Antibody Fv substitutions against a bacterial stage 0 sporulation protein A homolog

Target, stage 0 sporulation protein A homolog: MKVLNFEDSVYKANAIRKVLNQCGVAKIELVSNVEDGLQMLKNAEDAGAPFDLIITDMHYPMKQGAVSDTEAGEKLVQLLQEQGKQTKVIVCSSRNMKLPGVYGCIWYSEISDWEEELCDLVREMEKNR

Starting Fv: VH: QVQLKESGPGLVAPSQSLSITCTVSGFSLKRQSMNWVRQPPGKGLEWLGMINPEGKTSYNSALKSRLSISKDNSKSQVFLKMNSLHTDDTARYYCARLYLPGMDYWGQGTTLTVSS VL: DIQMTQSPASLSASVGETVTITCRASGNANNLVAWYQQKQGKSPQLLVYYAGWLADGVPSRFSGSGSGTQYSLKINSLQPEDFGSYYCQHYPNGRVTFGGGTKLEIK

Predicted structure:
Amino acid sequence: MKVLNFEDSVYKANAIRKVLNQCGVAKIELVSNVEDGLQMLKNAEDAGAPFDLIITDMHYPMKQGAVSDTEAGEKLVQLLQEQGKQTKVIVCSSRNMKLPGVYGCIWYSEISDWEEELCDLVREMEKNR
Amino acid sequence: QVQLKESGPGLVAPSQSLSITCTVSGFSLKRQSMNWVRQPPGKGLEWLGMINPEGKTSYNSALKSRLSISKDNSKSQVFLKMNSLHTDDTARYYCARLYLPGMDYWGQGTTLTVSS
Amino acid sequence: DIQMTQSPASLSASVGETVTITCRASGNANNLVAWYQQKQGKSPQLLVYYAGWLADGVPSRFSGSGSGTQYSLKINSLQPEDFGSYYCQHYPNGRVTFGGGTKLEIK
């Protein structure tokens, strides 16, 4: 399983990586904006090694050097849906929220079981492969 | 090494049907949307329709009644059929890959002439 | 469907000049606008996507801009290889609309 994480917080990115490593996922790449992430998705597709899973925050820049956009994760999901892309998306947000059309939504909080929820979703995806 | 190549009949009589094949390599049709676009001589680009990774299609509403797009993922082929041809359908026909958010790869196109 | 009205239809310019081509959308296009170059006898090539993001390998003298209903392609310091036709495109919801095109000719 190959994962692309859209996240501009180093601490959150490291936390997500640790959880994924613990549930058997070793191929994890990080990107902090929509433009670079779309290029990484394209490059992986053209190299014959596409990403299986996207984990995204909601707030990060649309491009390198831009201010954070509070809707970047929503815009990413909408762009993927506009193309008919079938790559699974998990939202991992500090807001407890739902987003139509994604595989799952995880509330990233000290008081939630987000680590176990993330592993459960990944294990579910592995079973359905 | 993404490649797209159209092949078709070249010359067709009015009222007949068109069948064009786009053969792709370097990517999977299970993962990418494919588009058909035509260009009459000396004129602009006209979108005909699209097929997504799941096989769902969308068509130009003015042409929808005459168009059919399908694919064979195992053969890496996308098919365009157009019925009830008339001379206004004379054009160069392209297939193109739609990758976020644009058509990043195009075939060389194949010319269709509709003439009696 | 959103219609794209591209202008001008034809443009003459000299090498070294700067030109701007515009597309007006009939409604909010949400930056889902691309620009293509087509040289005589060749297939279209993607220049710009998401209103202002350059495709790989496109020279920095090309730039896209706009939001809402107004979008532009600017070509700074025209080179001989830049003459040809240019098209804008709107592409949301699996439905594509092209602008009418702009033929850029040498003066």

The site lay mainly on two target helices, one running through Val34 to Asp46 and the other through Leu79 to Gln83, together with nearby loops. It offered nonpolar side chains (Val34, Leu38, Met62, Leu79) and charged ones (Lys42, Glu45, Asp46, Glu82). Antibody residues are marked HC (heavy chain) or LC (light chain), and unmarked residues are the target's. Numbering is sequential along each chain. All structures and outcomes were computed, and none was measured by experiment. Each trial was compared with the baseline, the best design up to that point.

Trial 1. HC p.Arg31Tyr in CDR-H1 was paired with HC p.Tyr99Ile in CDR-H3. HC Arg31 had formed a salt bridge with Glu45, while HC Tyr99 had rested on Lys42 and Lys85 and hydrogen-bonded to the backbone of Leu41 and Lys42. The pair seemed to diminish predicted affinity and was dropped. HC Tyr31 lay against Glu45 and Pro50 but could not form a salt bridge, and HC Ile99 touched only Lys42. Either loss could have been responsible.

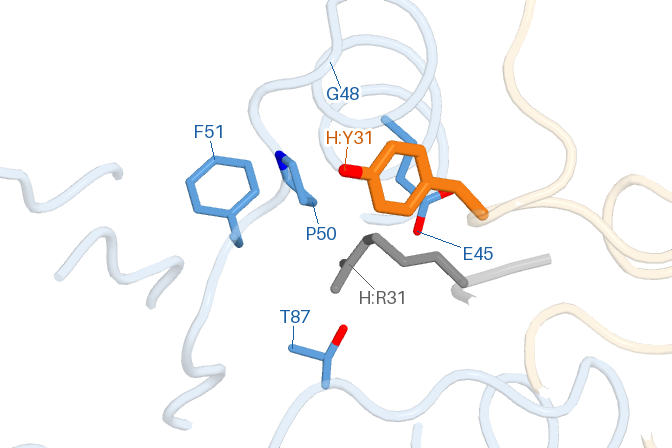
HC p.Arg31Tyr with target Glu45, Pro50 and Phe51; in close-ups the old side chain is gray, the new one orange and target residues blue. Only one of the repeated predictions is pictured each time, with dashes for its possible hydrogen bonds; only those that persist from model to model count as bonds in the text.

Trial 2. LC p.Pro92Glu and LC p.Gly94Glu replaced two CDR-L3 residues that had only grazed Glu82. The variant showed essentially unchanged predicted binding, and the baseline stayed. LC Glu92 sat near the like charge of Glu82, and LC Glu94 remained marginal. These positions were probably peripheral enough to tolerate the added charge.

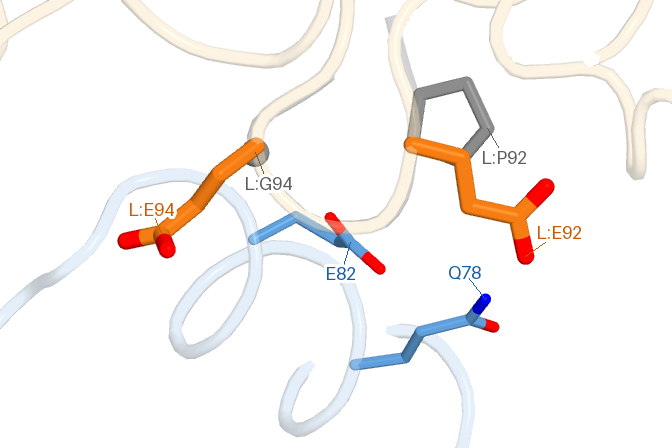
LC p.Pro92Glu and LC p.Gly94Glu with target Gln78 and Glu82.

Trial 3. LC p.Trp53Lys replaced a CDR-L2 ring that had covered Val34, Glu35, Leu38 and Met62. Its effect on binding was modelled, and the call was unfavorable, so it was discarded. The pose shifted, and LC Lys53 formed a salt bridge with Asp36 but kept only Glu35 of the old partners. An exposed ion pair was probably poor compensation for uncovering a nonpolar patch.

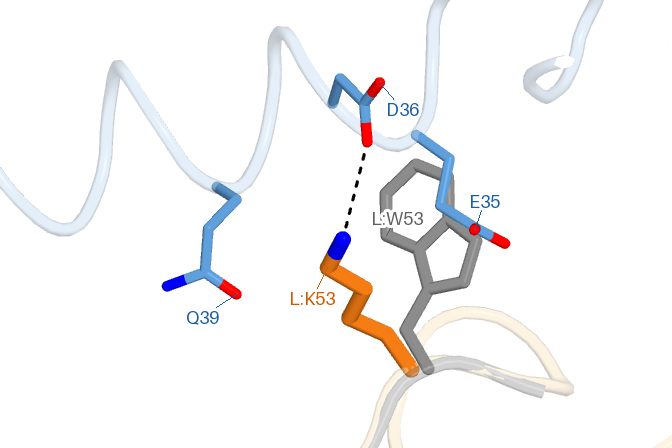
LC p.Trp53Lys with target Glu35, Asp36 and Gln39, the old binder laid onto the new pose.

Trial 4. LC p.Asp56Leu removed a CDR-L2 side chain that had hydrogen-bonded to Gln39, and LC p.Gly94Asp altered the glycine at the fringe of Glu82. With these substitutions, the binder was predicted to bind worse, and neither was kept. Neither new residue held a steady contact. Losing the Gln39 bond may have mattered, as leucine's side chain cannot hydrogen-bond, but the two effects were not separated.

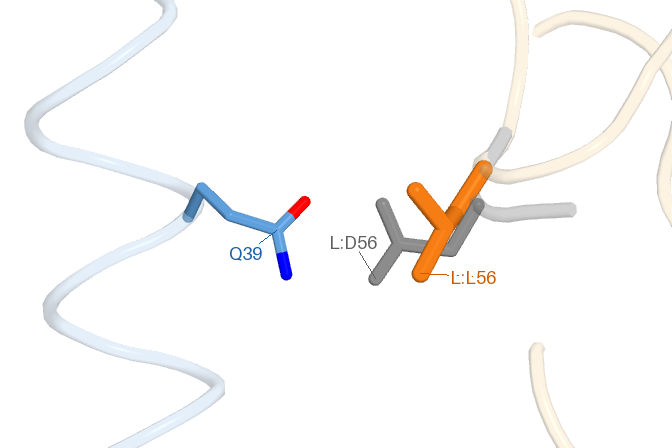
LC p.Asp56Leu with target Gln39.

Trial 5. HC p.Asp104Asn neutralized a CDR-H3 residue that had lain against Lys42 in a salt bridge. It seemed to lower modelled affinity and was not retained. HC Asn104 had no lasting target contact, although its neighbor HC Tyr105 gained a hydrogen bond to Asp46. Since asparagine is almost the same size as aspartate, the negative charge was probably what counted.

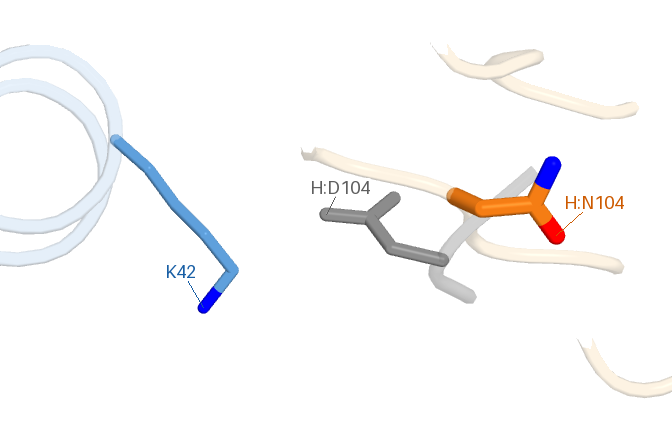
HC p.Asp104Asn with target Lys42.

Trial 6. LC p.Trp53Phe put a smaller ring where tryptophan had contacted Val34, Glu35, Leu38 and Met62. The variant showed greatly improved predicted binding and became the baseline. LC Phe53 kept the first three partners and touched Lys63 in place of Met62. In CDR-H3, HC Leu100 reached Leu41, and HC Pro101 and HC Tyr105 engaged Lys42, though a few HC contacts were lost. The compact ring may have let the whole Fv seat better while still covering the nonpolar patch.

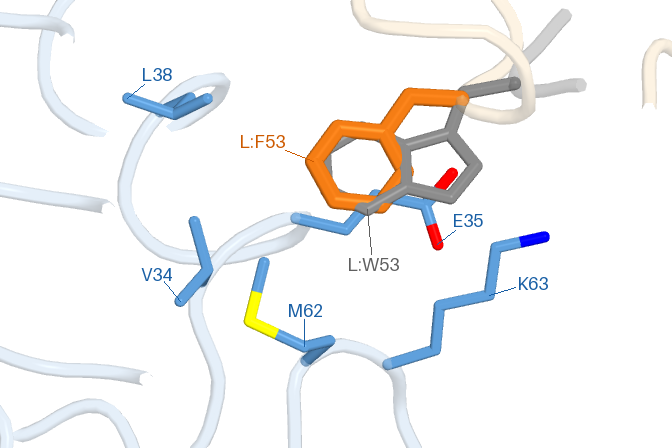
LC p.Trp53Phe with target Val34, Glu35, Leu38, Met62 and Lys63.

Trial 7. LC p.Leu32Tyr enlarged a CDR-L1 residue that had leaned on Glu82. The call on predicted binding was neutral, and leucine stayed. LC Tyr32 reached Leu79 as well, and new hydrogen bonds appeared elsewhere, but HC Tyr105 lost its bonds to Lys42 and Asp46. Gains and losses may have cancelled.

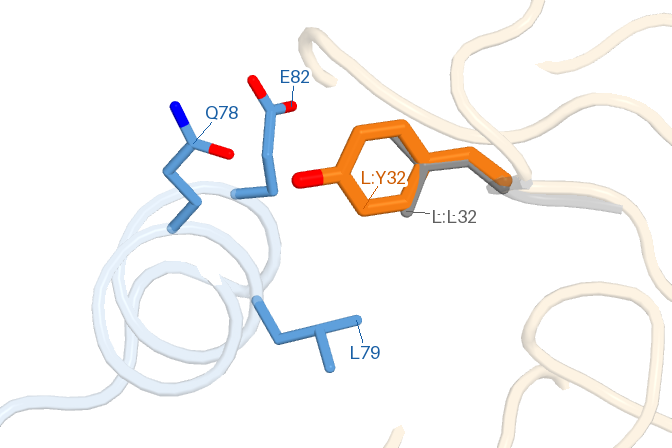
LC p.Leu32Tyr with target Gln78, Leu79 and Glu82.

Trial 8. HC p.Arg31His replaced the arginine that had paired with Glu45 and rested on Pro50. With histidine, the binder was expected to bind worse, so arginine remained. HC His31 hydrogen-bonded to Glu45 and, through its backbone, to Lys85, but the salt bridge and Pro50 contact were gone, as were the HC Tyr105 bonds. A shorter, mostly neutral side chain apparently suited this acidic edge less well, consistent with trial 1.

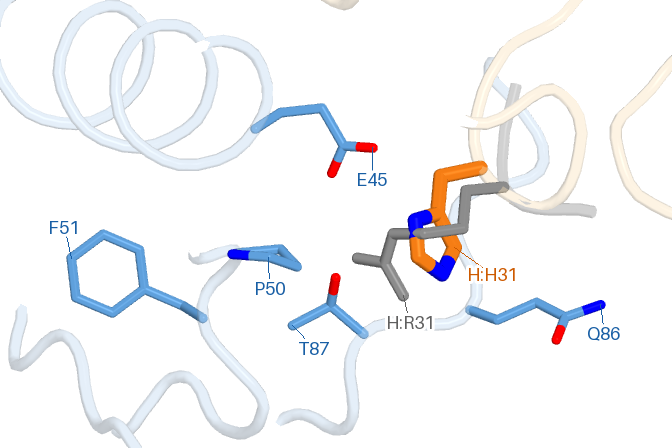
HC p.Arg31His with target Glu45, Pro50 and Phe51.

Trial 9. HC p.Leu100Gly was combined with LC p.Tyr50Phe in CDR-L2. HC Leu100 had nestled between the helices against Leu38, Leu41, Leu80 and Gln83, and LC Tyr50 had touched Met62 and Leu79. The pair seemed to diminish predicted affinity sharply and was discarded. HC Gly100 made only a backbone hydrogen bond to Gln83, while LC Phe50 contacted Val34, Leu38, Met62 and Lys75. Emptying a leucine-lined pocket was a plausible cause, though neither substitution was tried alone.

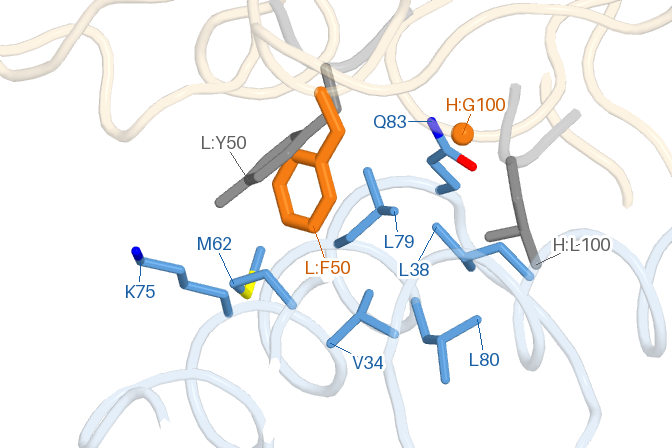
LC p.Tyr50Phe and HC p.Leu100Gly with target Val34, Leu38, Met62, Leu79, Leu80 and Gln83.

Trial 10. LC p.Gly52Trp added a bulky side chain to a CDR-L2 residue whose backbone had hydrogen-bonded to Lys63. The variant showed reduced predicted binding and was set aside. LC Trp52 lay against Met62, but the backbone bond disappeared. The large ring may have kept the two loops from approaching closely.

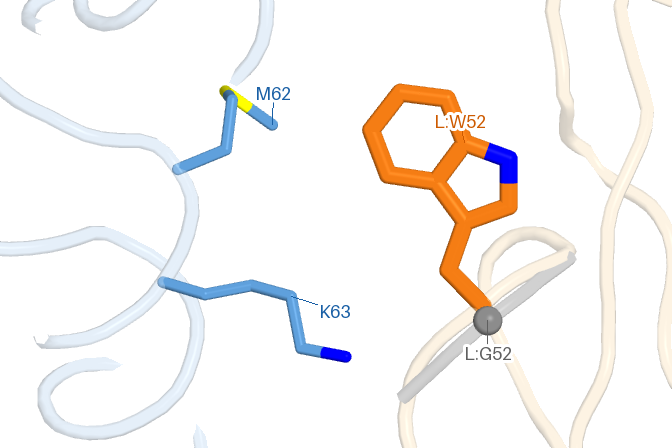
LC p.Gly52Trp with target Met62 and Lys63.

Trial 11. HC p.Gln32Arg in CDR-H1 came with LC p.Tyr50Leu. HC Gln32 had hydrogen-bonded to Glu45, and LC Tyr50 had rested on Met62 and Leu79. The call on predicted binding was strongly unfavorable, and both were dropped. The complex could not be modelled with confidence, so no contacts were available to explain the result or assign it to either substitution.

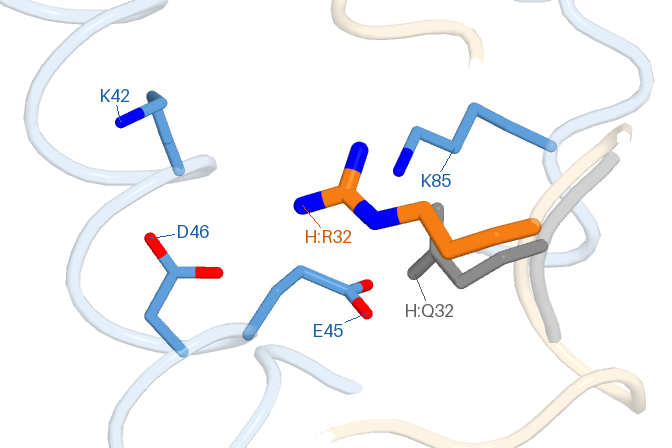
HC p.Gln32Arg with target Lys42, Glu45, Asp46 and Lys85.

Trial 12. HC p.Arg97Val removed a CDR-H3 residue that had formed a salt bridge with Asp46 while lying near the like charge of Lys42. Alongside it, LC p.Tyr50Trp enlarged the ring on Met62 and Leu79. The binder ended up with far worse predicted binding, and the baseline stood. LC Trp50 added contacts with Val34, Leu38 and Lys75, but the pose moved, HC Val97 found no stable partner, and HC Asp104 lost its salt bridge to Lys42. The missing charge, the bigger ring or both may have unseated CDR-H3.

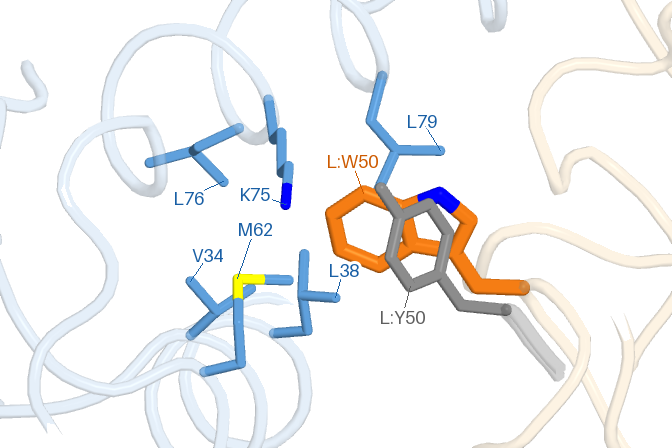
LC p.Tyr50Trp with target Val34, Leu38, Met62, Lys75 and Leu79.

Trial 13. HC p.Tyr99Phe was paired with LC p.Phe53Leu. HC Tyr99 had lain on Lys42 and Glu45, and LC Phe53 on Val34, Glu35, Leu38 and Lys63. The pair seemed to weaken predicted affinity and was not kept. HC Phe99 retained its partners and added Leu41, whereas LC Leu53 touched only Glu35 and Met62. Several CDR-H3 contacts gained in trial 6 also vanished. Leucine may have been too small to span Val34 and Leu38, though this trial did not isolate it.

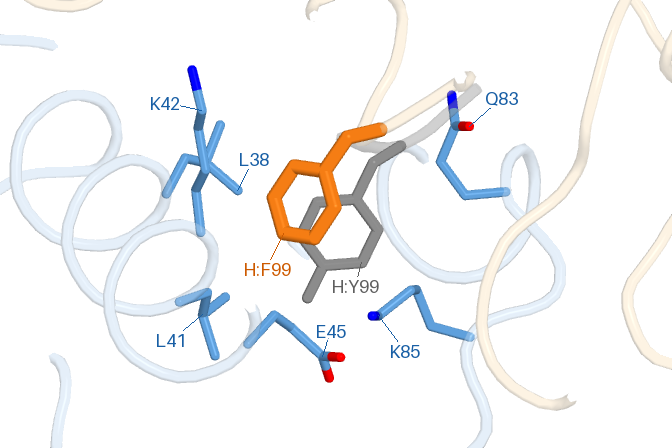
HC p.Tyr99Phe with target Leu41, Lys42, Glu45 and Lys85.

Trial 14. LC p.Gly52Ser changed the glycine bonded through its backbone to Lys63, and LC p.Asn93Ser shortened a CDR-L3 residue that had only brushed Glu82. The variant showed improved predicted binding, and both substitutions entered the baseline. LC Ser52 preserved the Lys63 bond, while LC Ser93 made a backbone-to-backbone hydrogen bond with Glu82 and settled against Gln83. Small side chains probably allowed a close backbone approach. The new contacts were at LC position 93, but the credit could not be divided.

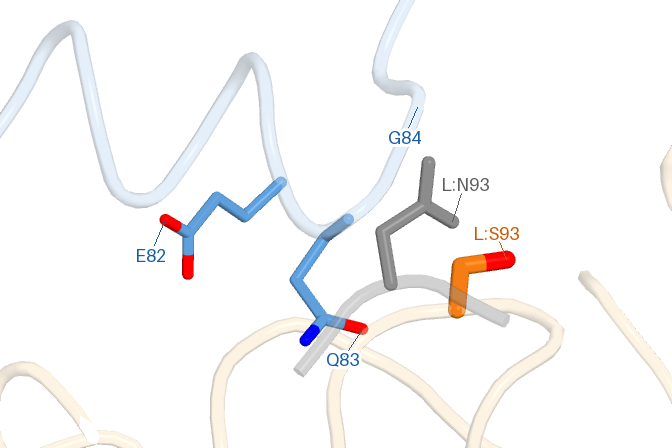
LC p.Asn93Ser with target Glu82, Gln83 and Gly84.

Trial 15. LC p.Leu32Tyr was tried on the new baseline, where the leucine still rested on Glu82. The call on predicted binding was unfavorable, and leucine was retained. LC Tyr32 again reached Leu79, but HC Tyr105 lost hold of Asp46, and the framework residue LC Tyr49 lost Leu38. As in trial 7, the larger ring seemed to gain local contact at a cost elsewhere. The contacts did not clearly explain why the balance was worse here.

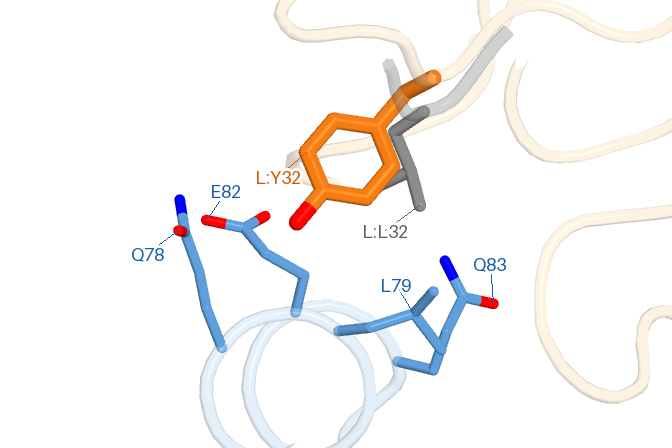
LC p.Leu32Tyr with target Gln78, Leu79, Glu82 and Gln83.

Trial 16. HC p.Tyr99Phe, on its own, removed the hydroxyl from a ring that had lain against Lys42, Glu45 and Lys85. The binder was predicted to bind about as well as before, and tyrosine stayed. HC Phe99 kept all these partners and added Leu41, suggesting that the hydroxyl was dispensable. This also pointed to LC p.Phe53Leu as the likelier liability in trial 13, although the baselines differed.

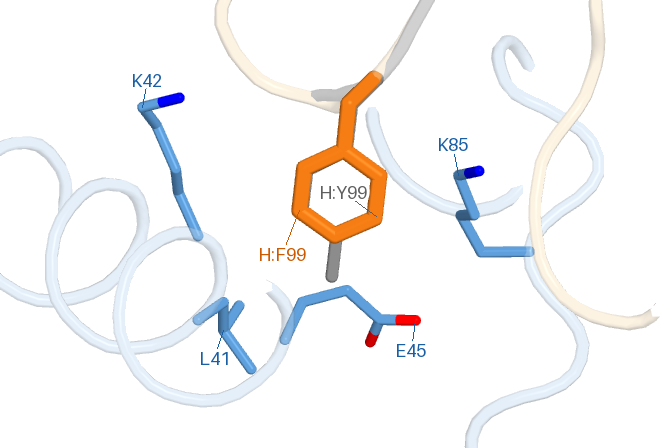
HC p.Tyr99Phe with target Leu41, Lys42, Glu45 and Lys85.

The best design was that of trial 14, carrying LC p.Gly52Ser, LC p.Trp53Phe and LC p.Asn93Ser. Its interface was modelled with confidence, and it was predicted to bind far better than the starting Fv.

Final Fv: VH: QVQLKESGPGLVAPSQSLSITCTVSGFSLKRQSMNWVRQPPGKGLEWLGMINPEGKTSYNSALKSRLSISKDNSKSQVFLKMNSLHTDDTARYYCARLYLPGMDYWGQGTTLTVSS VL: DIQMTQSPASLSASVGETVTITCRASGNANNLVAWYQQKQGKSPQLLVYYASFLADGVPSRFSGSGSGTQYSLKINSLQPEDFGSYYCQHYPSGRVTFGGGTKLEIK

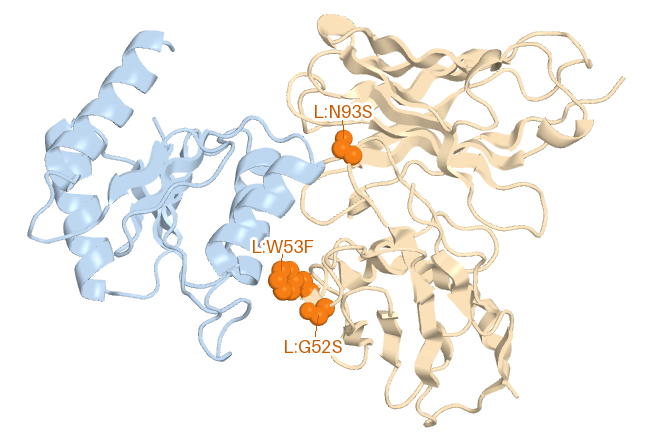
The whole final complex, with the target pale blue, the binder pale orange and side chains that differ from the start as orange spheres.

Overall, the predictions favored a nonpolar center flanked by matched charges. The clearest preference was for phenylalanine at LC position 53, over Val34 and Leu38, ahead of tryptophan, lysine and probably leucine. HC Leu100 filled the pocket between the helices, and LC Tyr50 covered Met62 and Leu79. Every variant that changed either fared far worse, though always with a second substitution present. Either tyrosine or phenylalanine served at HC position 99.

Around that center, the predictions favored an acid at HC position 104 facing Lys42, with HC Arg97 and HC Tyr105 engaging Asp46 and HC Gln32 bonding to Glu45. Arginine remained the preferred residue at HC position 31, although it contacted only Pro50 in the final model. Serines at LC positions 52 and 93, introduced together, suited backbone bonding to Lys63 and Glu82. The changes to avoid were added bulk at LC positions 32 and 52, loss of the salt-bridging charges in CDR-H3, and trading nonpolar coverage for a surface ion pair.